Reading an antibody interface on a KaiB domain-containing protein

An arginine on a helix, just ahead of a strand, is the landmark of this site on a KaiB domain-containing protein from an Acidobacteriota bacterium. The binder is an antibody Fv. All structures and binding effects here come from prediction, not measurement.

Target sequence, possibly a single domain of the protein: MLLRRILRLVHPRPAVGKTRIELVLYVSAASSHTATARRNCEALLARFDQRRVRFEVCDISRHPDRAESDGICFTPVLMKKRPLPRAYVIGDLSNTAALMDLLVSCGVDPLR

Starting binder: VH: QVQLQESGAEVMKPGASVKISCKATGYTFTDYWIEWVKQRPGHGLEWIGEIDLSDSDTYYNEKFKGKATFTADTSSNTAYMQLSSLTSEDSAVYYCARNDGALDYWGQGTTLTVSS VL: DIELTQSPATLSVTPGDSVSLSCRASQSEFYPIHWYQQKSHESPRLLIKYTNQLESGIPSRFSGSGSGTDFTLSINSVETEDFGMYFCQQRYFQTITFGGGTKLEIK

Predicted complex (target, then binder):
Amino acid sequence: MLLRRILRLVHPRPAVGKTRIELVLYVSAASSHTATARRNCEALLARFDQRRVRFEVCDISRHPDRAESDGICFTPVLMKKRPLPRAYVIGDLSNTAALMDLLVSCGVDPLR
Amino acid sequence: QVQLQESGAEVMKPGASVKISCKATGYTFTDYWIEWVKQRPGHGLEWIGEIDLSDSDTYYNEKFKGKATFTADTSSNTAYMQLSSLTSEDSAVYYCARNDGALDYWGQGTTLTVSS
Amino acid sequence: DIELTQSPATLSVTPGDSVSLSCRASQSEFYPIHWYQQKSHESPRLLIKYTNQLESGIPSRFSGSGSGTDFTLSINSVETEDFGMYFCQQRYFQTITFGGGTKLEIK
């Protein structure tokens, strides 16, 4: 269970209709975990209102300058680019708790 | 009863601009997004973009960036789409539609004809 | 880049037939599609949302299903008012895409 479930209930939500979470999934074509991470990420995000989520996959072999400027030391890693501050979820997202916490903390509601 | 009423048909010359309106009734205007959709004869439906009426945030299909501009007047519950630098390729029927996850209500369509 | 491929392009049937219309998404297997009907000289009308949810006011002869990237609209016992165009539509994050459409016409 996510230990921050109670914190969700006490944190103020952003105004409805203004919250967009911007996510970048950094991957490497050489990594055996790339397909798993992308699949897990897309599967979880599909359970949420897509109007509120901006999602990009960045292959660091094609965009090494972006990985460096964004401080990416590992792949796969999911970066919440917006809203600030930036946050990172390392690994293939087989455990969904951290991404769920990010979505809830930004007021992104699940689909039914 | 939810209704989207679009402005009437337009005949325009190349190079002109046109502004199509979409007046919403029967629901709380600012709770929903409005989508704009183009349909040319012999072509399917083509998504132009959307406006979130709670904060006027917009997103455009890349193909229509610079062509279409969305605005809204919340006091009159009316969304607008302006098309600039018209060409014959802009001749189409234009729909507005309410987005509640799917496009559940559609305007009647505005026919635009651009001819020299 | 999302593409929705509808097939067949045209389907000629007799009223009373049962039919299936196909929509194939080019990407992501987790994202639902919506189905719309457009009769001649009319606006599109929402039939099915989220792959399989019948919109209020739509006859129960319409149903939707899907698995992975393959989606189907089924019409059990086509009626004369059902002839027209059918479009599928998918949202993948910021982008909305429509299929090319299937024309359902009388044989």

Numbering is sequential along each chain. H: marks the binder's heavy chain, L: its light chain, and residues without a prefix belong to the target. The landmark is R51. Nearby are R20 in a loop, R39 through Q50 largely in helix, and V53, R54 and F55 in the strand. Each candidate is made from the baseline, the best design so far, and compared with it.

Q: The first candidate has Y to S at position H:59, in CDR-H2, and N to D at position H:99, in CDR-H3. The tyrosine only grazes R54, and the asparagine has a backbone hydrogen bond with R51. Does predicted binding get worse or better?

A: Better, most likely, and this becomes the baseline. H:S59 hydrogen bonds to R20 and R54, while H:D99 keeps the backbone bond and adds a salt bridge to R51. A small hydroxyl side chain and a carboxylate both suit arginines, so either replacement could account for the gain.

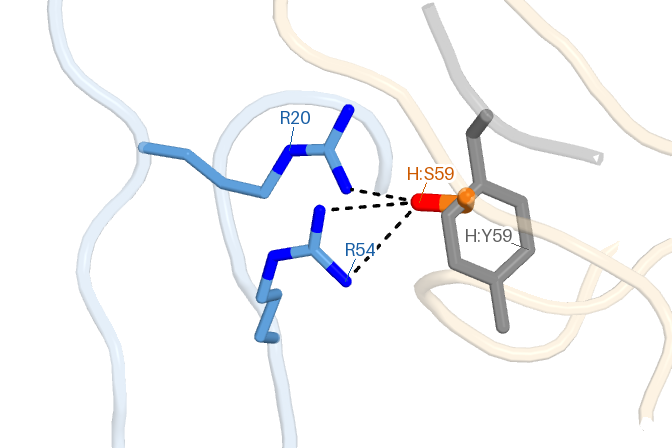
Y to S at H:59 beside R20 and R54, with the old side chain gray, the new one orange and target residues blue. Each close-up shows one of several predicted models, with close polar atoms joined by dashes; only those that persist from model to model count as bonds in the text.

Q: H:W33, in CDR-H1, rests against R20 and R51. With W to F at position H:33, should the binder hold the target less well than the baseline does?

A: No, predicted binding is about the same, so the baseline stays. The smaller ring lies against R51 and R52, and H:D52 and H:D55 form salt bridges with R20. Meanwhile H:S59 loses its bond to R20, L:R91 leaves Q50, and L:Q94 loses its bond to the F55 backbone. The gains and losses seem to cancel.

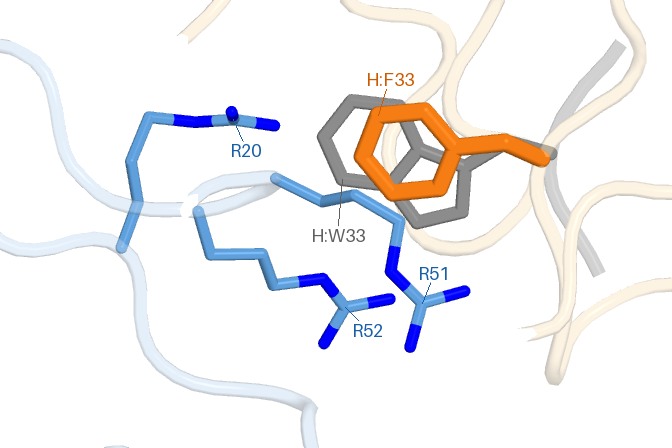
W to F at H:33, with R20, R51 and R52.

Q: L:F93, in CDR-L3, nestles among L45, Q50, V53 and F55 and has a backbone hydrogen bond with Q50. If F to H at position L:93 were built, would it beat the baseline?

A: Probably not; it is predicted to fall far short. Histidine keeps only the F55 contact. L:Q94 gains a bond to the V53 backbone, but H:W33 and H:S59 lose R20, and H:T58 loses R54. A smaller, more polar ring probably fills this hydrophobic patch poorly, unsettling the heavy chain as well.

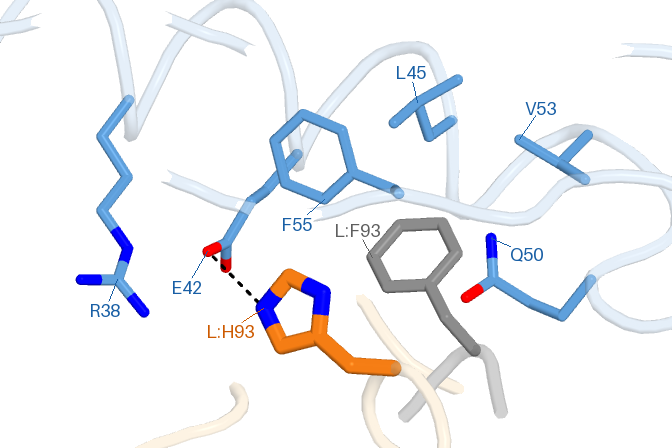
F to H at L:93, with L45, Q50, V53 and F55 among the target residues shown.

Q: H:S54, in CDR-H2, has no lasting contact with the target. Would S to V at position H:54 compromise the binder's hold?

A: Unlikely; the modelled hold stays the same, and the baseline stands. Valine leans on K18, but a small contact with a flexible lysine is apparently worth little.

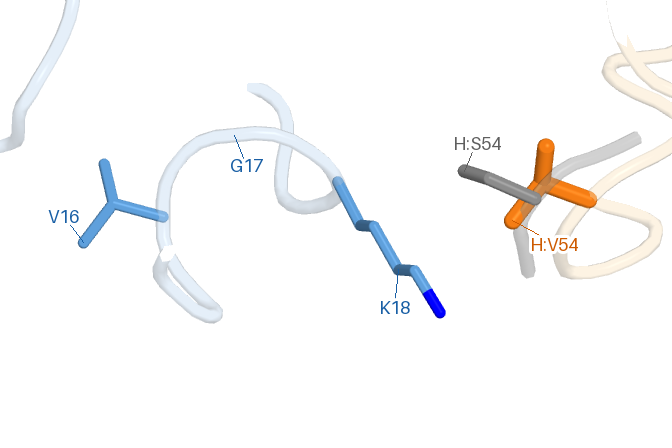
S to V at H:54, with V16, G17 and K18.

Q: Take D to E at position H:100, in CDR-H3, with F to Y at position L:30, in CDR-L1. The aspartate just brushes R51, and the phenylalanine lies along R39, E42 and A43. Would the pair bind any differently from the baseline?

A: Yes, more weakly in the prediction. H:E100 still only brushes R51, and L:Y30 keeps just A43. The added hydroxyl may fit badly against the helix, or the longer acid may disturb its own loop; this candidate cannot separate the two.

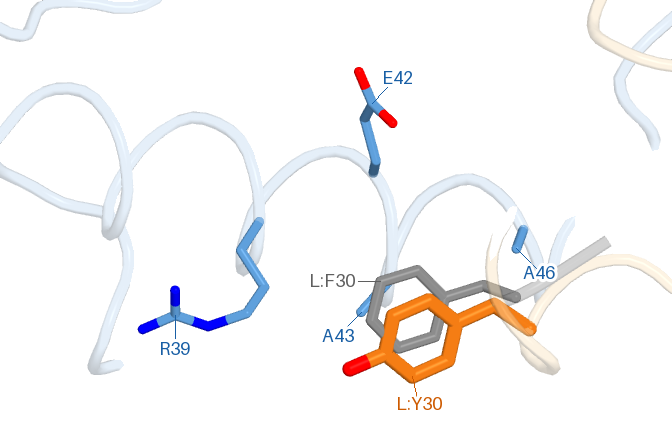
F to Y at L:30, with R39, E42, A43 and A46.

Q: H:S59 hydrogen bonds to R20 and R54. Does S to W at position H:59 improve recognition of the target?

A: No, predicted recognition worsens. Tryptophan lies against R54 but makes neither hydrogen bond, and the backbone bonds between H:T58 and R54 and between L:Q94 and F55 disappear. Its bulk probably keeps the binder from settling against the strand.

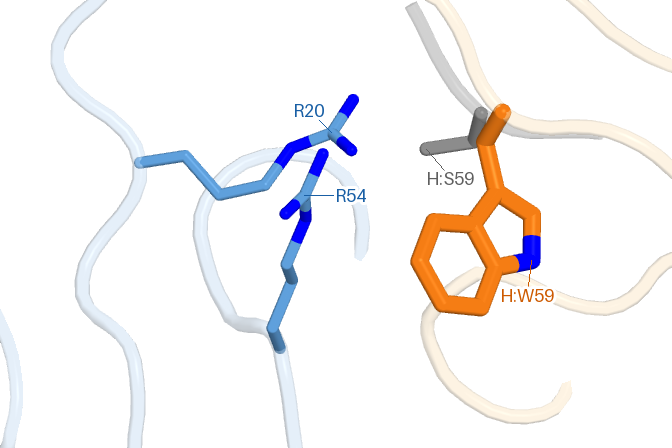
S to W at H:59, with R20 and R54.

Q: Consider S to D at position H:54, where serine has no steady partner, with F to S at position L:93, where the ring meets L45, Q50, V53 and F55. Is binding expected to get worse or better?

A: Worse, most likely. H:D54 finds no partner either. L:S93 bonds to the F55 backbone but gives up the ring's packing. H:T58 and H:S59 lose their bonds to R54, and L:Y31 its bond to E42. The missing ring is the likelier cause, although the contacts do not explain why this pair costs less than histidine alone.

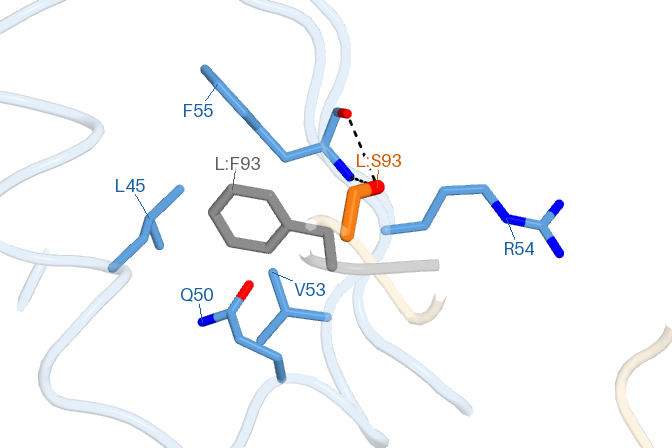
F to S at L:93, with L45, Q50, V53, R54 and F55.

Q: L:Y31, in CDR-L1, bonds to the E42 backbone and lies against E42, A46 and Q50, while L:F93 occupies the neighboring hydrophobic patch. Should Y to R at position L:31 with F to N at position L:93 bind less well than the baseline?

A: Yes, far less well by prediction. No reliable bound arrangement emerges, so new contacts cannot be read. Exchanging both rings for polar side chains plausibly removes much of the packing, and the new arginine brings positive charge to a site already rich in it.

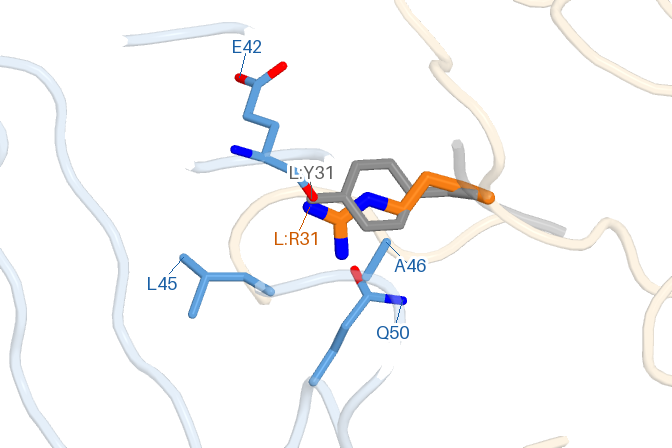
Y to R at L:31, overlaid on the earlier design's pose, with E42, L45, A46 and Q50.

Q: H:D99 holds R51 by a salt bridge and a backbone bond, and L:Y92, in CDR-L3, hydrogen bonds to E42 and rests against it. Would D to K at position H:99 with Y to W at position L:92 outdo the baseline?

A: Probably not; it is expected to fall far short, and the model cannot place it with confidence. Lysine would put like charge beside R51, while tryptophan is bulkier than tyrosine and lacks its hydroxyl. Either could be responsible.

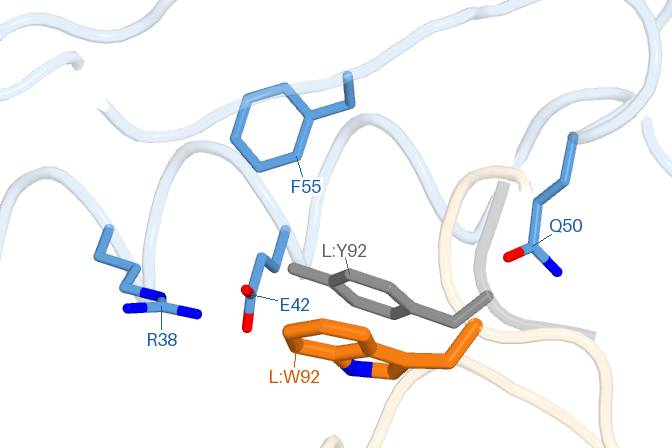
Y to W at L:92, overlaid on the earlier design's pose, with R38, E42, Q50 and F55.

Q: In CDR-H2, H:D52 has no steady contact, and H:S59 bonds to R20 and R54. Would D to E at position H:52 with S to G at position H:59 loosen the hold?

A: Unlikely; the predicted hold is about level, and the baseline is kept. H:E52 grazes K18, and H:G59 touches nothing consistently. Unless the glutamate compensates, the serine's bonds are dispensable. Set beside tryptophan, this suggests that small size matters most at H:59.

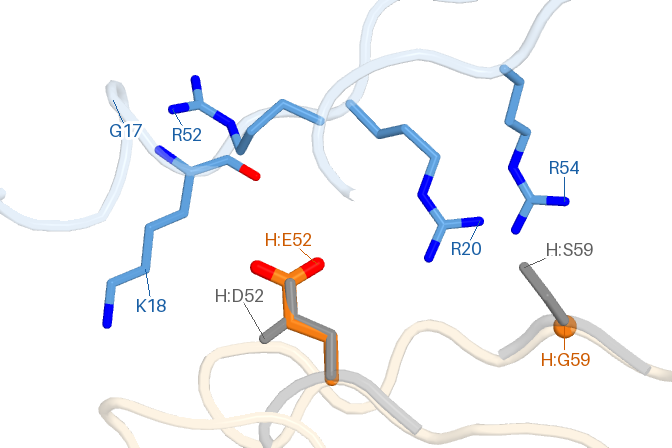
S to G at H:59 and D to E at H:52, with G17, K18, R20, R52 and R54.

Q: Would D to Y at position H:52 alone, replacing that unpartnered aspartate, change how the binder binds?

A: Yes, it is predicted to bind more strongly, and it becomes the baseline. The tyrosine only skims G17, H:D57 loses its salt bridge to R20, and L:R91 now lies near the like charge of R20. These contacts do not explain the gain.

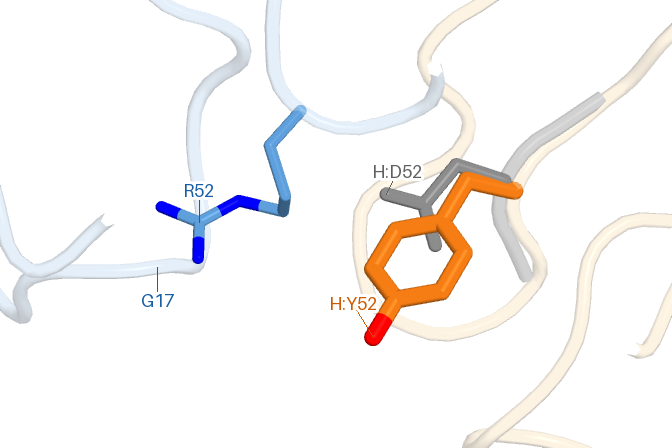
D to Y at H:52, with G17 and R52.

Q: H:D99 pairs with R51, and L:F93 sits among L45, Q50, V53 and F55. Does D to L at position H:99 with F to V at position L:93 confer better recognition?

A: No, predicted recognition is far worse, with no dependable model of the complex. Leucine cannot form a salt bridge, and valine, though hydrophobic, is probably too short to span the patch. Their shares of the loss are unknown.

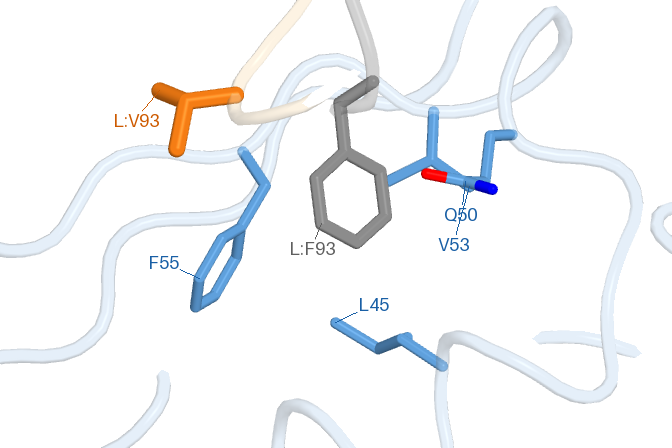
F to V at L:93, overlaid on the earlier design's pose, with L45, Q50, V53 and F55.

Q: In CDR-L1, L:S28 makes no regular contact, and L:F30 covers R39, E42 and A43. Is binding expected to get worse or better with S to T at position L:28 and F to L at position L:30?

A: Most likely neither, so the baseline remains. L:T28 stays clear of the target, L:L30 touches only A43, and L:E29 loses its salt bridge to R39. This end of the helix seems to contribute little. Tyrosine at L:30 shed the same packing, so that loss alone probably does not explain the earlier decline.

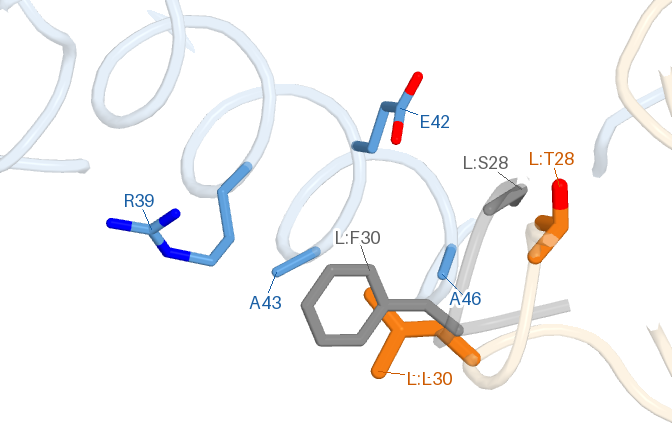
F to L at L:30 and S to T at L:28, with R39, E42, A43 and A46.

Q: H:S54 has no steady partner, while L:Y31 bonds to the E42 backbone and lies against E42, A46 and Q50. Should S to F at position H:54 with Y to F at position L:31 bind less well than the baseline?

A: No, the computed binding is better, and both replacements join the baseline. H:F54 settles against K18 and T19, and H:D31 gains a salt bridge to K18. L:F31 keeps its packing without the hydrogen bond. A ring may cover the target loop better than valine does, though neither replacement is tested alone.

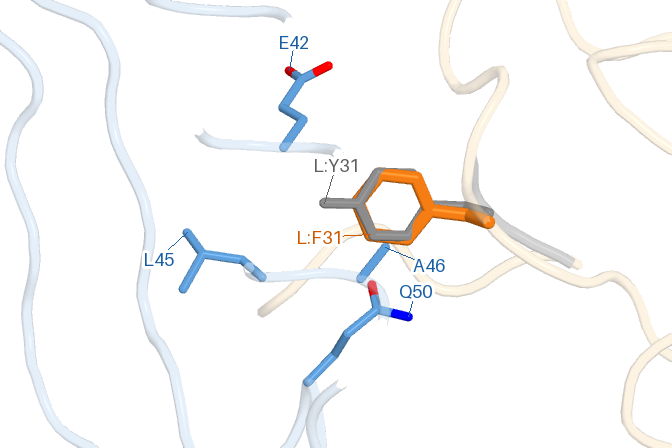
Y to F at L:31, with E42, L45, A46 and Q50.

Q: L:F30 covers R39, E42 and A43, and L:Y92 bonds to E42 while resting against E42 and F55. If F to L at position L:30 with Y to N at position L:92 were built, would it beat the baseline?

A: Probably not; the prediction puts it far behind. L:L30 retains E42 and A43, but L:N92 merely brushes Q50. H:D57 regains its salt bridge to R20, while H:D31 and H:F54 lose K18 and L:F31 loses E42. Since leucine at L:30 was tolerated earlier, the likelier cause is asparagine, which seems too short to do the tyrosine's work.

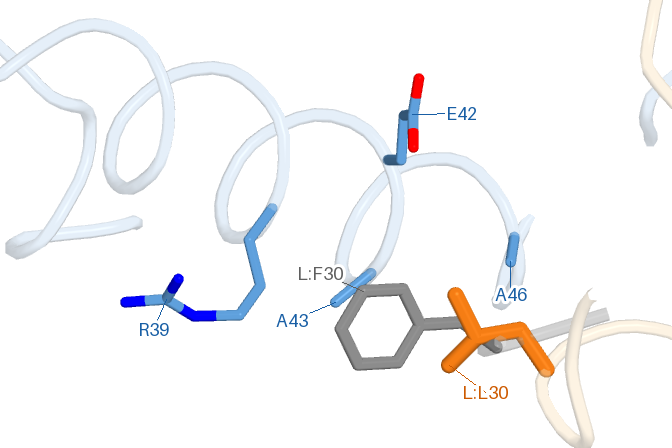
F to L at L:30, with R39, E42, A43 and A46.

The best design overall carries H:Y52, H:F54, H:S59, H:D99 and L:F31. Its interface is modelled with confidence, and its predicted binding is far better than that of the starting binder.

Final binder: VH: QVQLQESGAEVMKPGASVKISCKATGYTFTDYWIEWVKQRPGHGLEWIGEIYLFDSDTSYNEKFKGKATFTADTSSNTAYMQLSSLTSEDSAVYYCARDDGALDYWGQGTTLTVSS VL: DIELTQSPATLSVTPGDSVSLSCRASQSEFFPIHWYQQKSHESPRLLIKYTNQLESGIPSRFSGSGSGTDFTLSINSVETEDFGMYFCQQRYFQTITFGGGTKLEIK

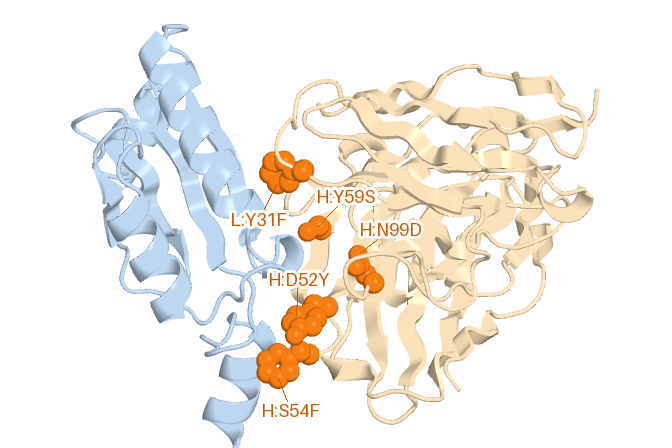
The whole final complex, with the target pale blue, the binder pale orange and the side chains that differ from the start as orange spheres.

The predictions favor aromatic rings against the target's helix and strand. Phenylalanine at L:93, among L45, Q50, V53 and F55, has the clearest support, since every candidate that replaces it loses ground. Tyrosine at L:92 serves E42 and F55, and a ring at L:31 covers E42, A46 and Q50 without needing a hydroxyl. L:30 appears to tolerate leucine.

On the heavy chain, the predictions favor aspartate at H:99 facing R51, either tryptophan or phenylalanine at H:33, and a small residue at H:59 near R20 and R54. Toward the K18 loop, they favor tyrosine at H:52 and, less certainly, phenylalanine at H:54. They argue against smaller or polar side chains at L:93 and bulk at H:59. On evidence from paired replacements only, they also discourage lysine or leucine at H:99, arginine at L:31, and giving up the tyrosine at L:92.